User: This site poses a mixed chemical problem: greasy strand residues sit among arginines and acids, so a binder has to cover oily surface without stranding charge. The target is a proteophosphoglycan from Kaistiaceae, perhaps only one domain of it, and the binder is a nanobody.
Target sequence: MAVSALDALAARAAAASGPLPVERWDPACRGAIDIAIDRAGVWWHEGRPIRREGLVRLFSRILRREPDGGYALVTPLERLSIRVANVPLLAVDMAAEGEGADERLVFLTNVGELVAAGPDRPLRFTVEPGRGDLVPYLTVRPGIEARLERALVMPLVERGQVEGGLFGVRSAGVFFAIGAAP
Starting nanobody sequence: QVQLQESGGGLVQAGGSLRLSCAASGGTGRIIAMGWFRQAPGKEREFVAASLRSGGFKYYADSVRGRFTISRDNAKNTVYLEMNSLKPEDTAVYYCAALTRVDYLLDDEDAYAFWGQGTQVTVSS

The two are predicted to dock like this:
Amino acid sequence: MAVSALDALAARAAAASGPLPVERWDPACRGAIDIAIDRAGVWWHEGRPIRREGLVRLFSRILRREPDGGYALVTPLERLSIRVANVPLLAVDMAAEGEGADERLVFLTNVGELVAAGPDRPLRFTVEPGRGDLVPYLTVRPGIEARLERALVMPLVERGQVEGGLFGVRSAGVFFAIGAAP
Amino acid sequence: QVQLQESGGGLVQAGGSLRLSCAASGGTGRIIAMGWFRQAPGKEREFVAASLRSGGFKYYADSVRGRFTISRDNAKNTVYLEMNSLKPEDTAVYYCAALTRVDYLLDDEDAYAFWGQGTQVTVSS
Repeated sequence: MAVSALDALAARAAAASGPLPVERWDPACRGAIDIAIDRAGVWWHEGRPIRREGLVRLFSRILRREPDGGYALVTPLERLSIRVANVPLLAVDMAAEGEGADERLVFLTNVGELVAAGPDRPLRFTVEPGRGDLVPYLTVRPGIEARLERALVMPLVERGQVEGGLFGVRSAGVFFAIGAAP
Repeated sequence: QVQLQESGGGLVQAGGSLRLSCAASGGTGRIIAMGWFRQAPGKEREFVAASLRSGGFKYYADSVRGRFTISRDNAKNTVYLEMNSLKPEDTAVYYCAALTRVDYLLDDEDAYAFWGQGTQVTVSS
């Protein structure tokens, strides 16, 4: 059976699941792979969607933001640049965990990771031109963000409160400002 | 202490259906997600499906997508796995599990702190 470029990369990604973070790898071999992540969070290879969700999850583990602002899939052997239209991940669900001052907002990404918003994984907020829609982003790991899907925006805002003249949301002891208080 | 009790396993012909149930009791307010894993004879335990306690998203292994449906009844602290179009390769012990921690993948068995005893599902050809 011929080994596709995706299957070869998957094998290297599986072998690379050692104890060290991907950001420490500095492979000599540098190139590109025709993989793109669109604004809907769909991964494409050579113009076709990657429908094997396990493969997408595996590749998301070796995804890195590079110093030039681009993105790559990185193993100990090679660094392969990819294209990302916005941010590489989506937050597709949300739950609250804990009580009172210890409450945390927990997000599920489209690649199956649970992430609590907090000091090391902040929320940031933008406003899209035109209609002025609020677009929240969650830091999943250094340089890697998830955009919140639209359906999560209202539930998030409904948990908001005013602190010091600013409207925002609190998670894990941190207040993440959205804007000026009404 | 979270406790999980599965039910609904059994013997079924290929192409048939079963519905598994898992009732959670004890400190259930700590649960972030509930899910199902399975272990066939001679194989490692593998992820099947999971659902957040307070969200609508349902997460499935590729091998069961379109055939299995996870659902929940929060009033009863119960999660269900509706298994349709069953195949002999679905034969396994099915375990219910509860996740109480973040920073793990939802399909990582190490993320799940509490486990049921398992219920046997056998699919005959």
How does the starting design meet that problem?

Expert: With a division of labor. In the model, the nanobody's I32 (CDR1), L52 and F57 (CDR2), and L99 and V102 (CDR3) supply greasy or aromatic surface. F57 covers the target's V92, D93 and L108, while V102 sits against its V106 and A116. Charge is paired at the edges: the binder's R65 with the target's E53, D103 with R121, and D107 with R57. The CDR3 backbone also hydrogen-bonds with the target's L114 and G112. Numbering simply counts along each chain, not by an antibody scheme. Structures and binding effects alike are computed; however plausible, none has been measured.

User: First round: L52->E. In the parent, L52 in CDR2 packs against the target's D93 and L108. Is binding impaired by this replacement?

Expert: Yes, impaired, according to the prediction. The model gives E52 no reliable placement, so its contacts can't be read. A likely reason is charge: glutamate brings a negative group towards the target's D93, also negative, and offers L108 little greasy surface. The parent keeps L52.

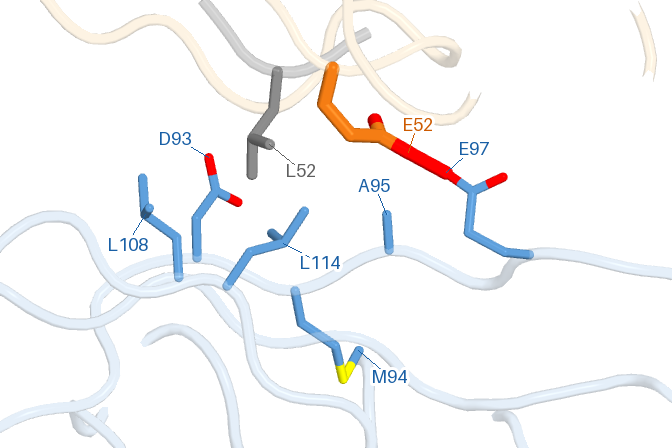
L52->E beside the target's D93, M94 and L108, with the old side chain in gray, the new one in orange and the target's residues in blue. Dashes in these pictures mark polar contacts in a single prediction; only those that persist from model to model count as bonds in the text.

User: Next, L99->V in CDR3. L99 packs on the target's L114, and valine is a shorter greasy side chain. Verdict on L99->V?

Expert: Beneficial, and by a large predicted margin. V99 only grazes the target's L114, but elsewhere the binder's I32 now packs on V106 and L52 reaches M94. Perhaps the smaller side chain lets its neighbors settle closer, though these contacts don't fully explain so large a gain. V99 is carried into the new parent.

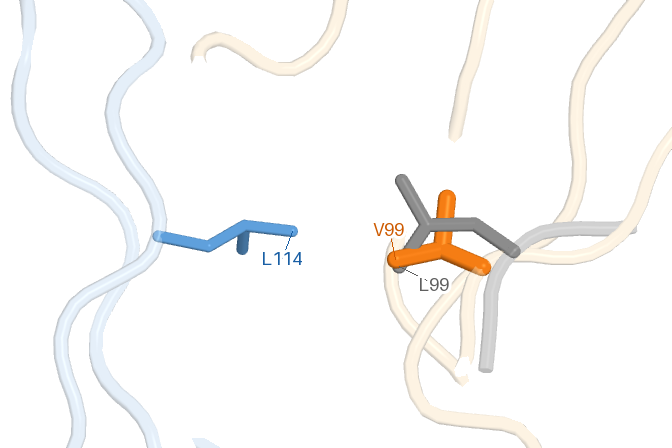
L99->V in CDR3, next to the target's L114.

User: Now a pair, S54->L + V102->M. S54 in CDR2 makes only slight contact with the target's M94; V102 in CDR3 packs on R104, V106 and A116. I'm tempted to drop the pair from the panel. Would that mean missing a better binder?

Expert: No, drop it; predicted binding declines sharply. Neither new side chain gets a trustworthy position in the model. Both are bulkier than what they replace, so crowding is possible, but the round can't say which replacement does the harm. The parent stands.

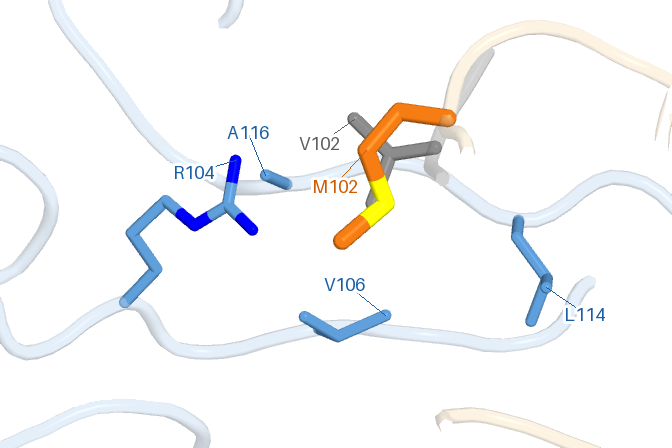
V102->M, from the paired replacement, near the target's R104, V106 and A116.

User: Then D103->L in CDR3. D103 forms a salt bridge with the target's R121, and its backbone hydrogen-bonds with the backbone of L114. Is binding impaired by D103->L?

Expert: Yes, and the predicted loss is large. The model can't place L103 with confidence, so what becomes of the backbone pairing is unclear. The probable cost is polarity: leucine can't form a salt bridge or a side-chain hydrogen bond beside the target's R121. D103 stays in the parent.

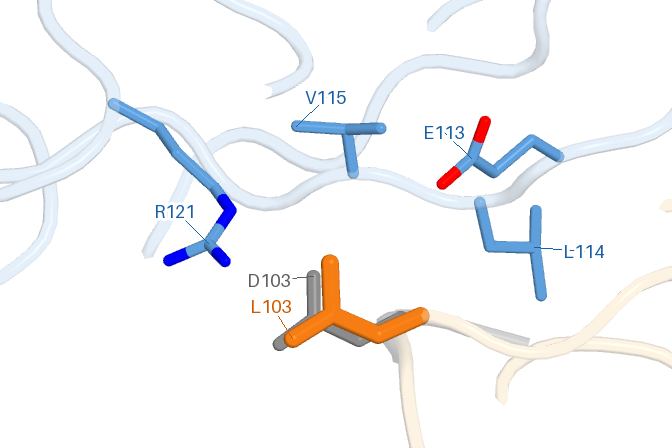
D103->L in CDR3, facing the target's R121 and L114.

User: F57->L comes next. F57 in CDR2 packs on the target's V92, D93 and L108, and its backbone hydrogen-bonds to D93. Verdict on F57->L?

Expert: Detrimental, with a large predicted drop. L57 has no dependable pose, so the new contacts are unknown. Leucine is still greasy, which suggests that the aromatic ring and its extra size matter here. The parent retains F57.

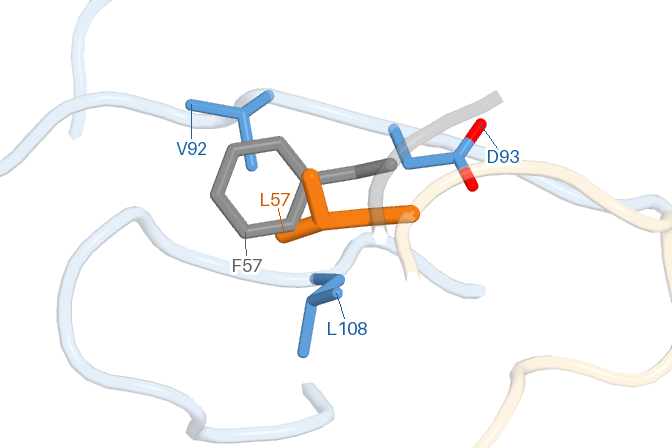
F57->L in CDR2, over the target's V92, D93 and L108.

User: Back to V102, which packs on the target's R104, V106 and A116, this time with V102->E alone. I'm tempted to drop it from the panel. Would that mean missing a better binder?

Expert: No, drop it; the model expects much weaker binding. E102 isn't placed reliably either. One might hope for attraction to the target's R104, but a charged side chain is a poor match for V106 and A116, and that probably outweighs it. V102 remains in the parent.

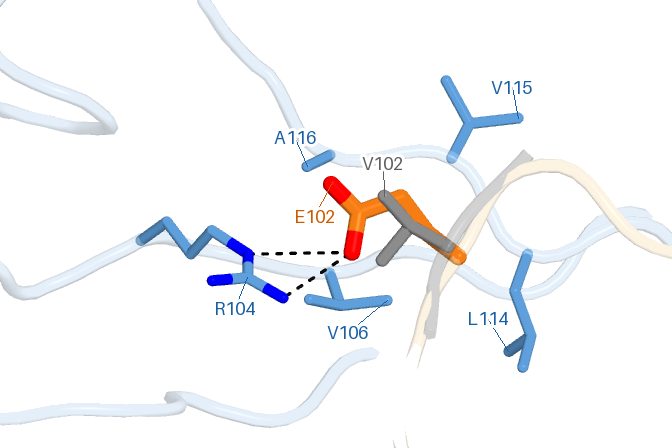
V102->E in CDR3, near the target's R104, V106 and A116.

User: Another pair: Y59->R + L105->P. Y59 in CDR2 hydrogen-bonds to the target's R57 and packs on G112; L105 in CDR3 packs on R61 and E113. Is binding impaired by the two together?

Expert: Yes, impaired, and the predicted loss is large. Neither R59 nor P105 has a confident position. R59 would bring positive charge towards the target's R57, a plausible penalty, but the pair doesn't reveal how much each replacement contributes. The parent is unchanged.

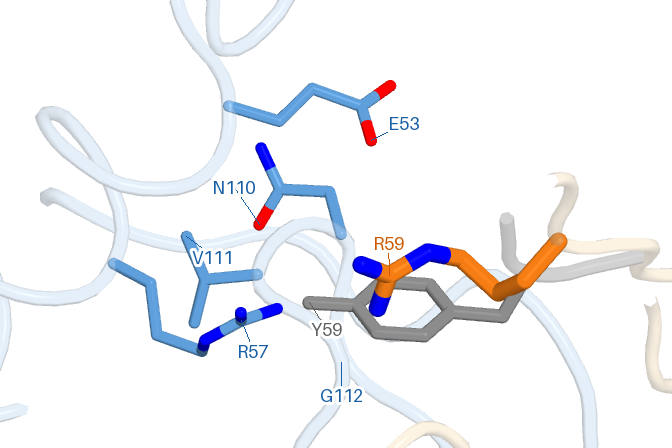
Y59->R, from the paired replacement, near the target's R57 and G112.

User: L52 again, now packing on the target's D93, M94 and L108. The replacement is L52->N, polar but uncharged. Verdict?

Expert: Detrimental, by a plain predicted margin. N52 still packs on the target's D93 and L108 but loses M94. Around it, the binder's G56 and F57 give up their backbone hydrogen bonds to D93, and I32 leaves E97. R53 gains a backbone bond to D93, and Y60 one to E53. Asparagine's polar side chain probably suits this partly greasy patch less well than leucine. The parent keeps L52.

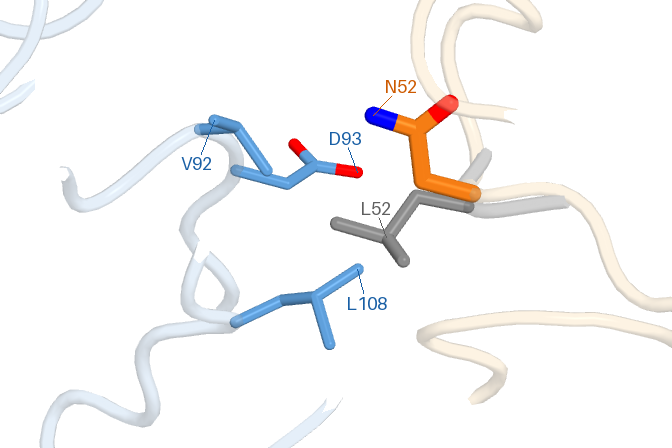
L52->N in CDR2, near the target's D93 and L108, with the old binder laid onto the new pose.

User: S54->A, by itself this time. S54 lightly touches the target's M94. I'm tempted to drop this one from the panel. Would that mean missing a better binder?

Expert: No, drop it; binding is predicted to decline, though not drastically. A54 actually packs on the target's A95, so the contacts don't explain the loss. S54 stays in the parent.

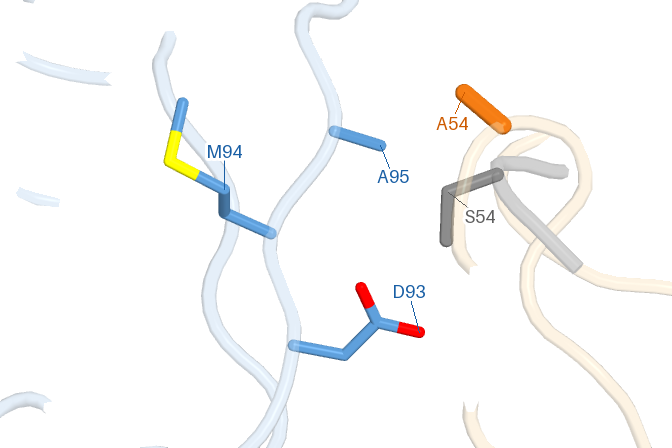
S54->A in CDR2, near the target's M94 and A95.

User: Now L105->Y, without any change at Y59. L105 packs on the target's R61 and E113. Is binding impaired by L105->Y?

Expert: Not at all; the model has it enhanced, by a plain margin. Y105 packs on the target's R61, G112 and E113 and hydrogen-bonds to E113. Nearby, the binder's D107 adds a salt bridge with R61, and D62 packs on E53. Tyrosine is large, aromatic and able to hydrogen-bond, which probably suits this mixed patch better than leucine. Y105 joins V99 in the new parent.

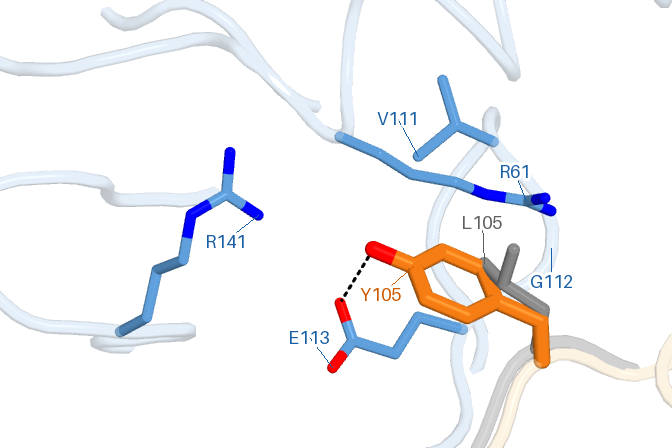
L105->Y in CDR3, beside the target's R61, G112 and E113.

User: From that parent, Y105->K. Y105 has just the contacts you describe, with R61, G112 and E113. Verdict on Y105->K?

Expert: Detrimental, by a plain predicted margin. K105 finds hydrogen bonds to the target's S60 and to the backbone of R57, and still packs on G112 and E113. It loses the packing on R61 and the hydrogen bond to E113. Positive charge near the target's R57 and R61 is a likely drawback. Y105 stays.

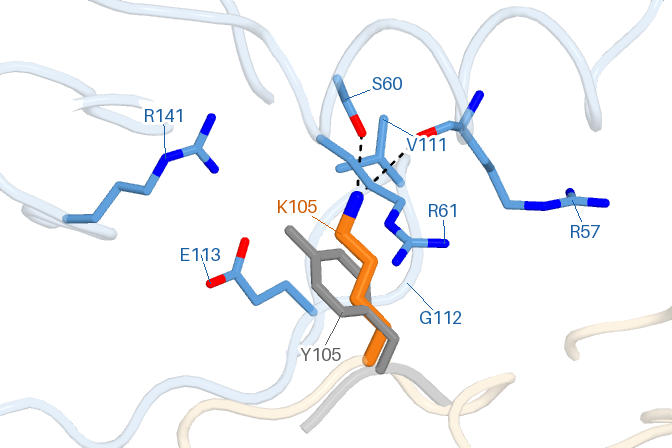
Y105->K in CDR3, near the target's R57, S60, R61 and E113.

User: F57->L returns in the changed parent. F57 still packs on the target's V92, D93 and L108, with its backbone bonded to D93. I'm tempted to drop it from the panel. Would that mean missing a better binder?

Expert: No, drop it; the predicted decline is again large. This time L57 is placed clearly, and it keeps every one of those listed contacts, while the binder's V102 gains packing on L114. The contact list therefore doesn't account for the loss. The missing aromatic ring remains a reasonable guess. F57 stays in the parent.

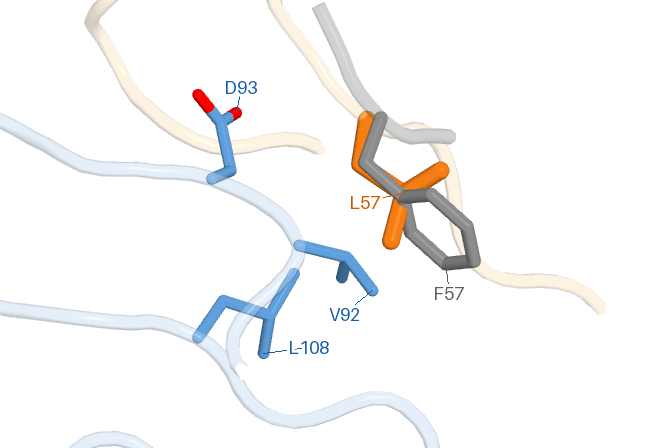
F57->L in the updated parent, over the target's V92, D93 and L108.

User: D103->L also gets a second look. D103 still has its salt bridge with the target's R121 and its backbone pairing with L114. Is binding impaired?

Expert: Yes, impaired, and again heavily by prediction. L103 keeps the backbone pairing with the target's L114 and packs on R121, but the salt bridge is gone. So the trouble probably lies in the side chain: a greasy group is a weak partner for a charged arginine. D103 remains.

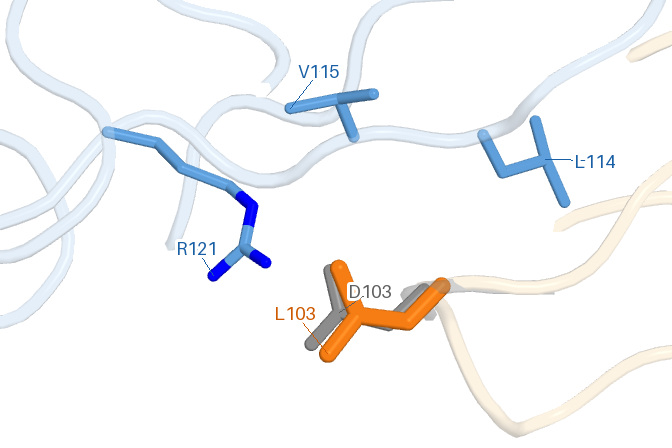
D103->L in the updated parent, facing the target's R121 and L114.

User: A pair in the same stretch: D103->N + Y104->V. D103 has the contacts just described, and Y104 pairs with the target's L114 through its backbone. Verdict on the pair?

Expert: Beneficial, by a plain predicted margin. Both residues keep their backbone pairing with the target's L114. N103 packs on R121, and its side chain hydrogen-bonds to the backbone of A116; V104 packs on L114, as does the binder's I32. Y105 loses its hydrogen bond to E113. Asparagine stays polar and valine adds greasy contact, but the gain can't be divided between them. Both enter the new parent.

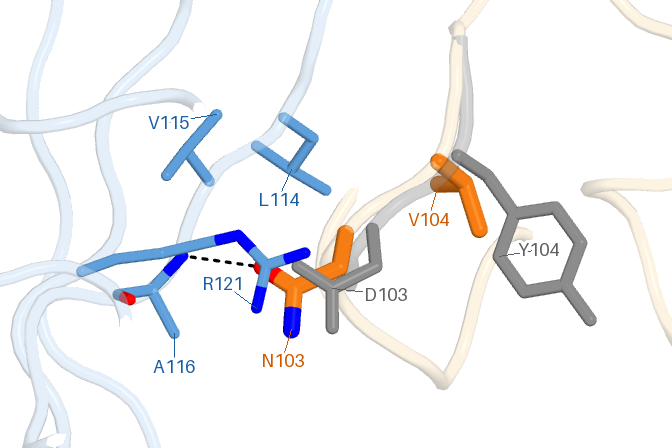
D103->N + Y104->V in CDR3, along the target's L114, A116 and R121.

User: Next, I32->S + G55->Y. I32 in CDR1 packs on the target's E97 and L114; G55 in CDR2 barely meets D93. I'm tempted to drop the pair from the panel. Would that mean missing a better binder?

Expert: No, drop it; predicted binding is plainly worse. S32 hydrogen-bonds to the target's E97 but no longer packs on L114, and Y55 finds no lasting contact. L52 picks up A95 and L114, while V104 loses L114. Giving up isoleucine's greasy surface may hurt, but the two effects can't be separated. The parent keeps I32 and G55.

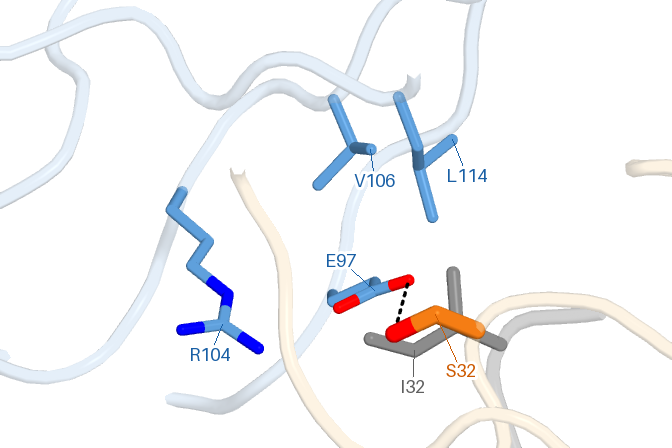
I32->S, from the paired replacement, near the target's E97 and L114.

User: And V99->Y, where V99 only brushes the target's L114. Is binding impaired by V99->Y?

Expert: Yes, impaired, by a plain predicted margin, even though contacts are added. Y99 packs on the target's L114, as does L52; I32 reaches V106, and R53 hydrogen-bonds to the backbone of A96. V104, however, loses its packing on L114. Tyrosine's bulk may be what displaces it. V99 stays.

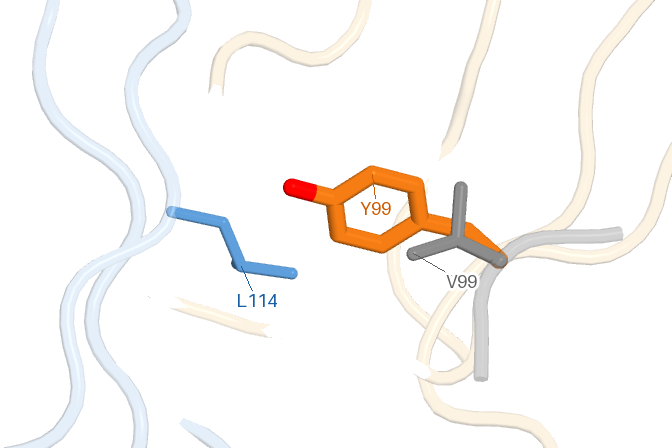
V99->Y in CDR3, next to the target's L114.

User: So which design stands as the overall best?

Expert: The parent carrying L99->V, L105->Y, D103->N and Y104->V. It is predicted to bind far better than the starting design, and its modelled interface is confident.
Final nanobody sequence: QVQLQESGGGLVQAGGSLRLSCAASGGTGRIIAMGWFRQAPGKEREFVAASLRSGGFKYYADSVRGRFTISRDNAKNTVYLEMNSLKPEDTAVYYCAAVTRVNVYLDDEDAYAFWGQGTQVTVSS

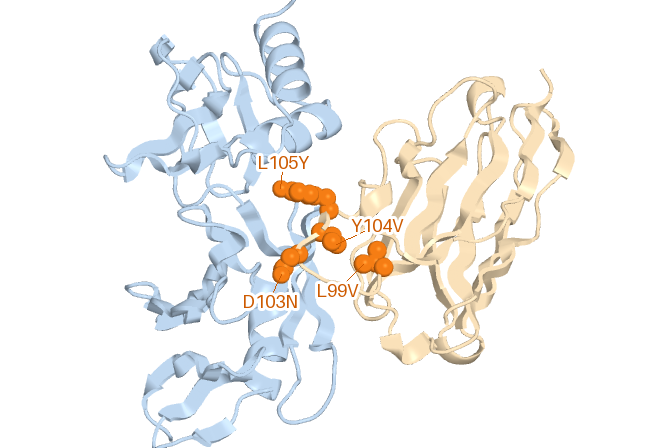
The whole final complex, with the target in pale blue, the nanobody in pale orange and the side chains that differ from the start as orange spheres.

User: What, then, does this target want from a binder?

Expert: The predictions favor greasy side chains over the strands, with polar groups kept for the charged rim. In CDR2, position 52 favors leucine over glutamate or asparagine near the target's D93, M94 and L108. Position 57 favors phenylalanine; leucine is heavily penalized in two different parents. Serine is preferred to alanine at 54, for no clear reason.

In CDR3, position 99 favors compact valine over leucine or tyrosine near the target's L114. Position 102 wants a modest greasy side chain against V106 and A116: glutamate fares badly, while methionine was tried only alongside S54->L. Position 103 needs a polar side chain by R121. Aspartate serves, asparagine does well together with V104, and leucine fails twice in the predictions. Position 105 favors tyrosine over leucine or lysine beside R61 and E113.

Isoleucine at 32 and tyrosine at 59 look worth keeping, but each was replaced only as part of a pair, so that advice is tentative. The modelled salt bridges from the binder's R65 to the target's E53, and from D107 to R57 and R61, also seem sensible to preserve, though no round tests them. Above all, avoid putting charge on the greasy patch, adding positive charge near the target's arginines, or judging a replacement by its number of contacts alone.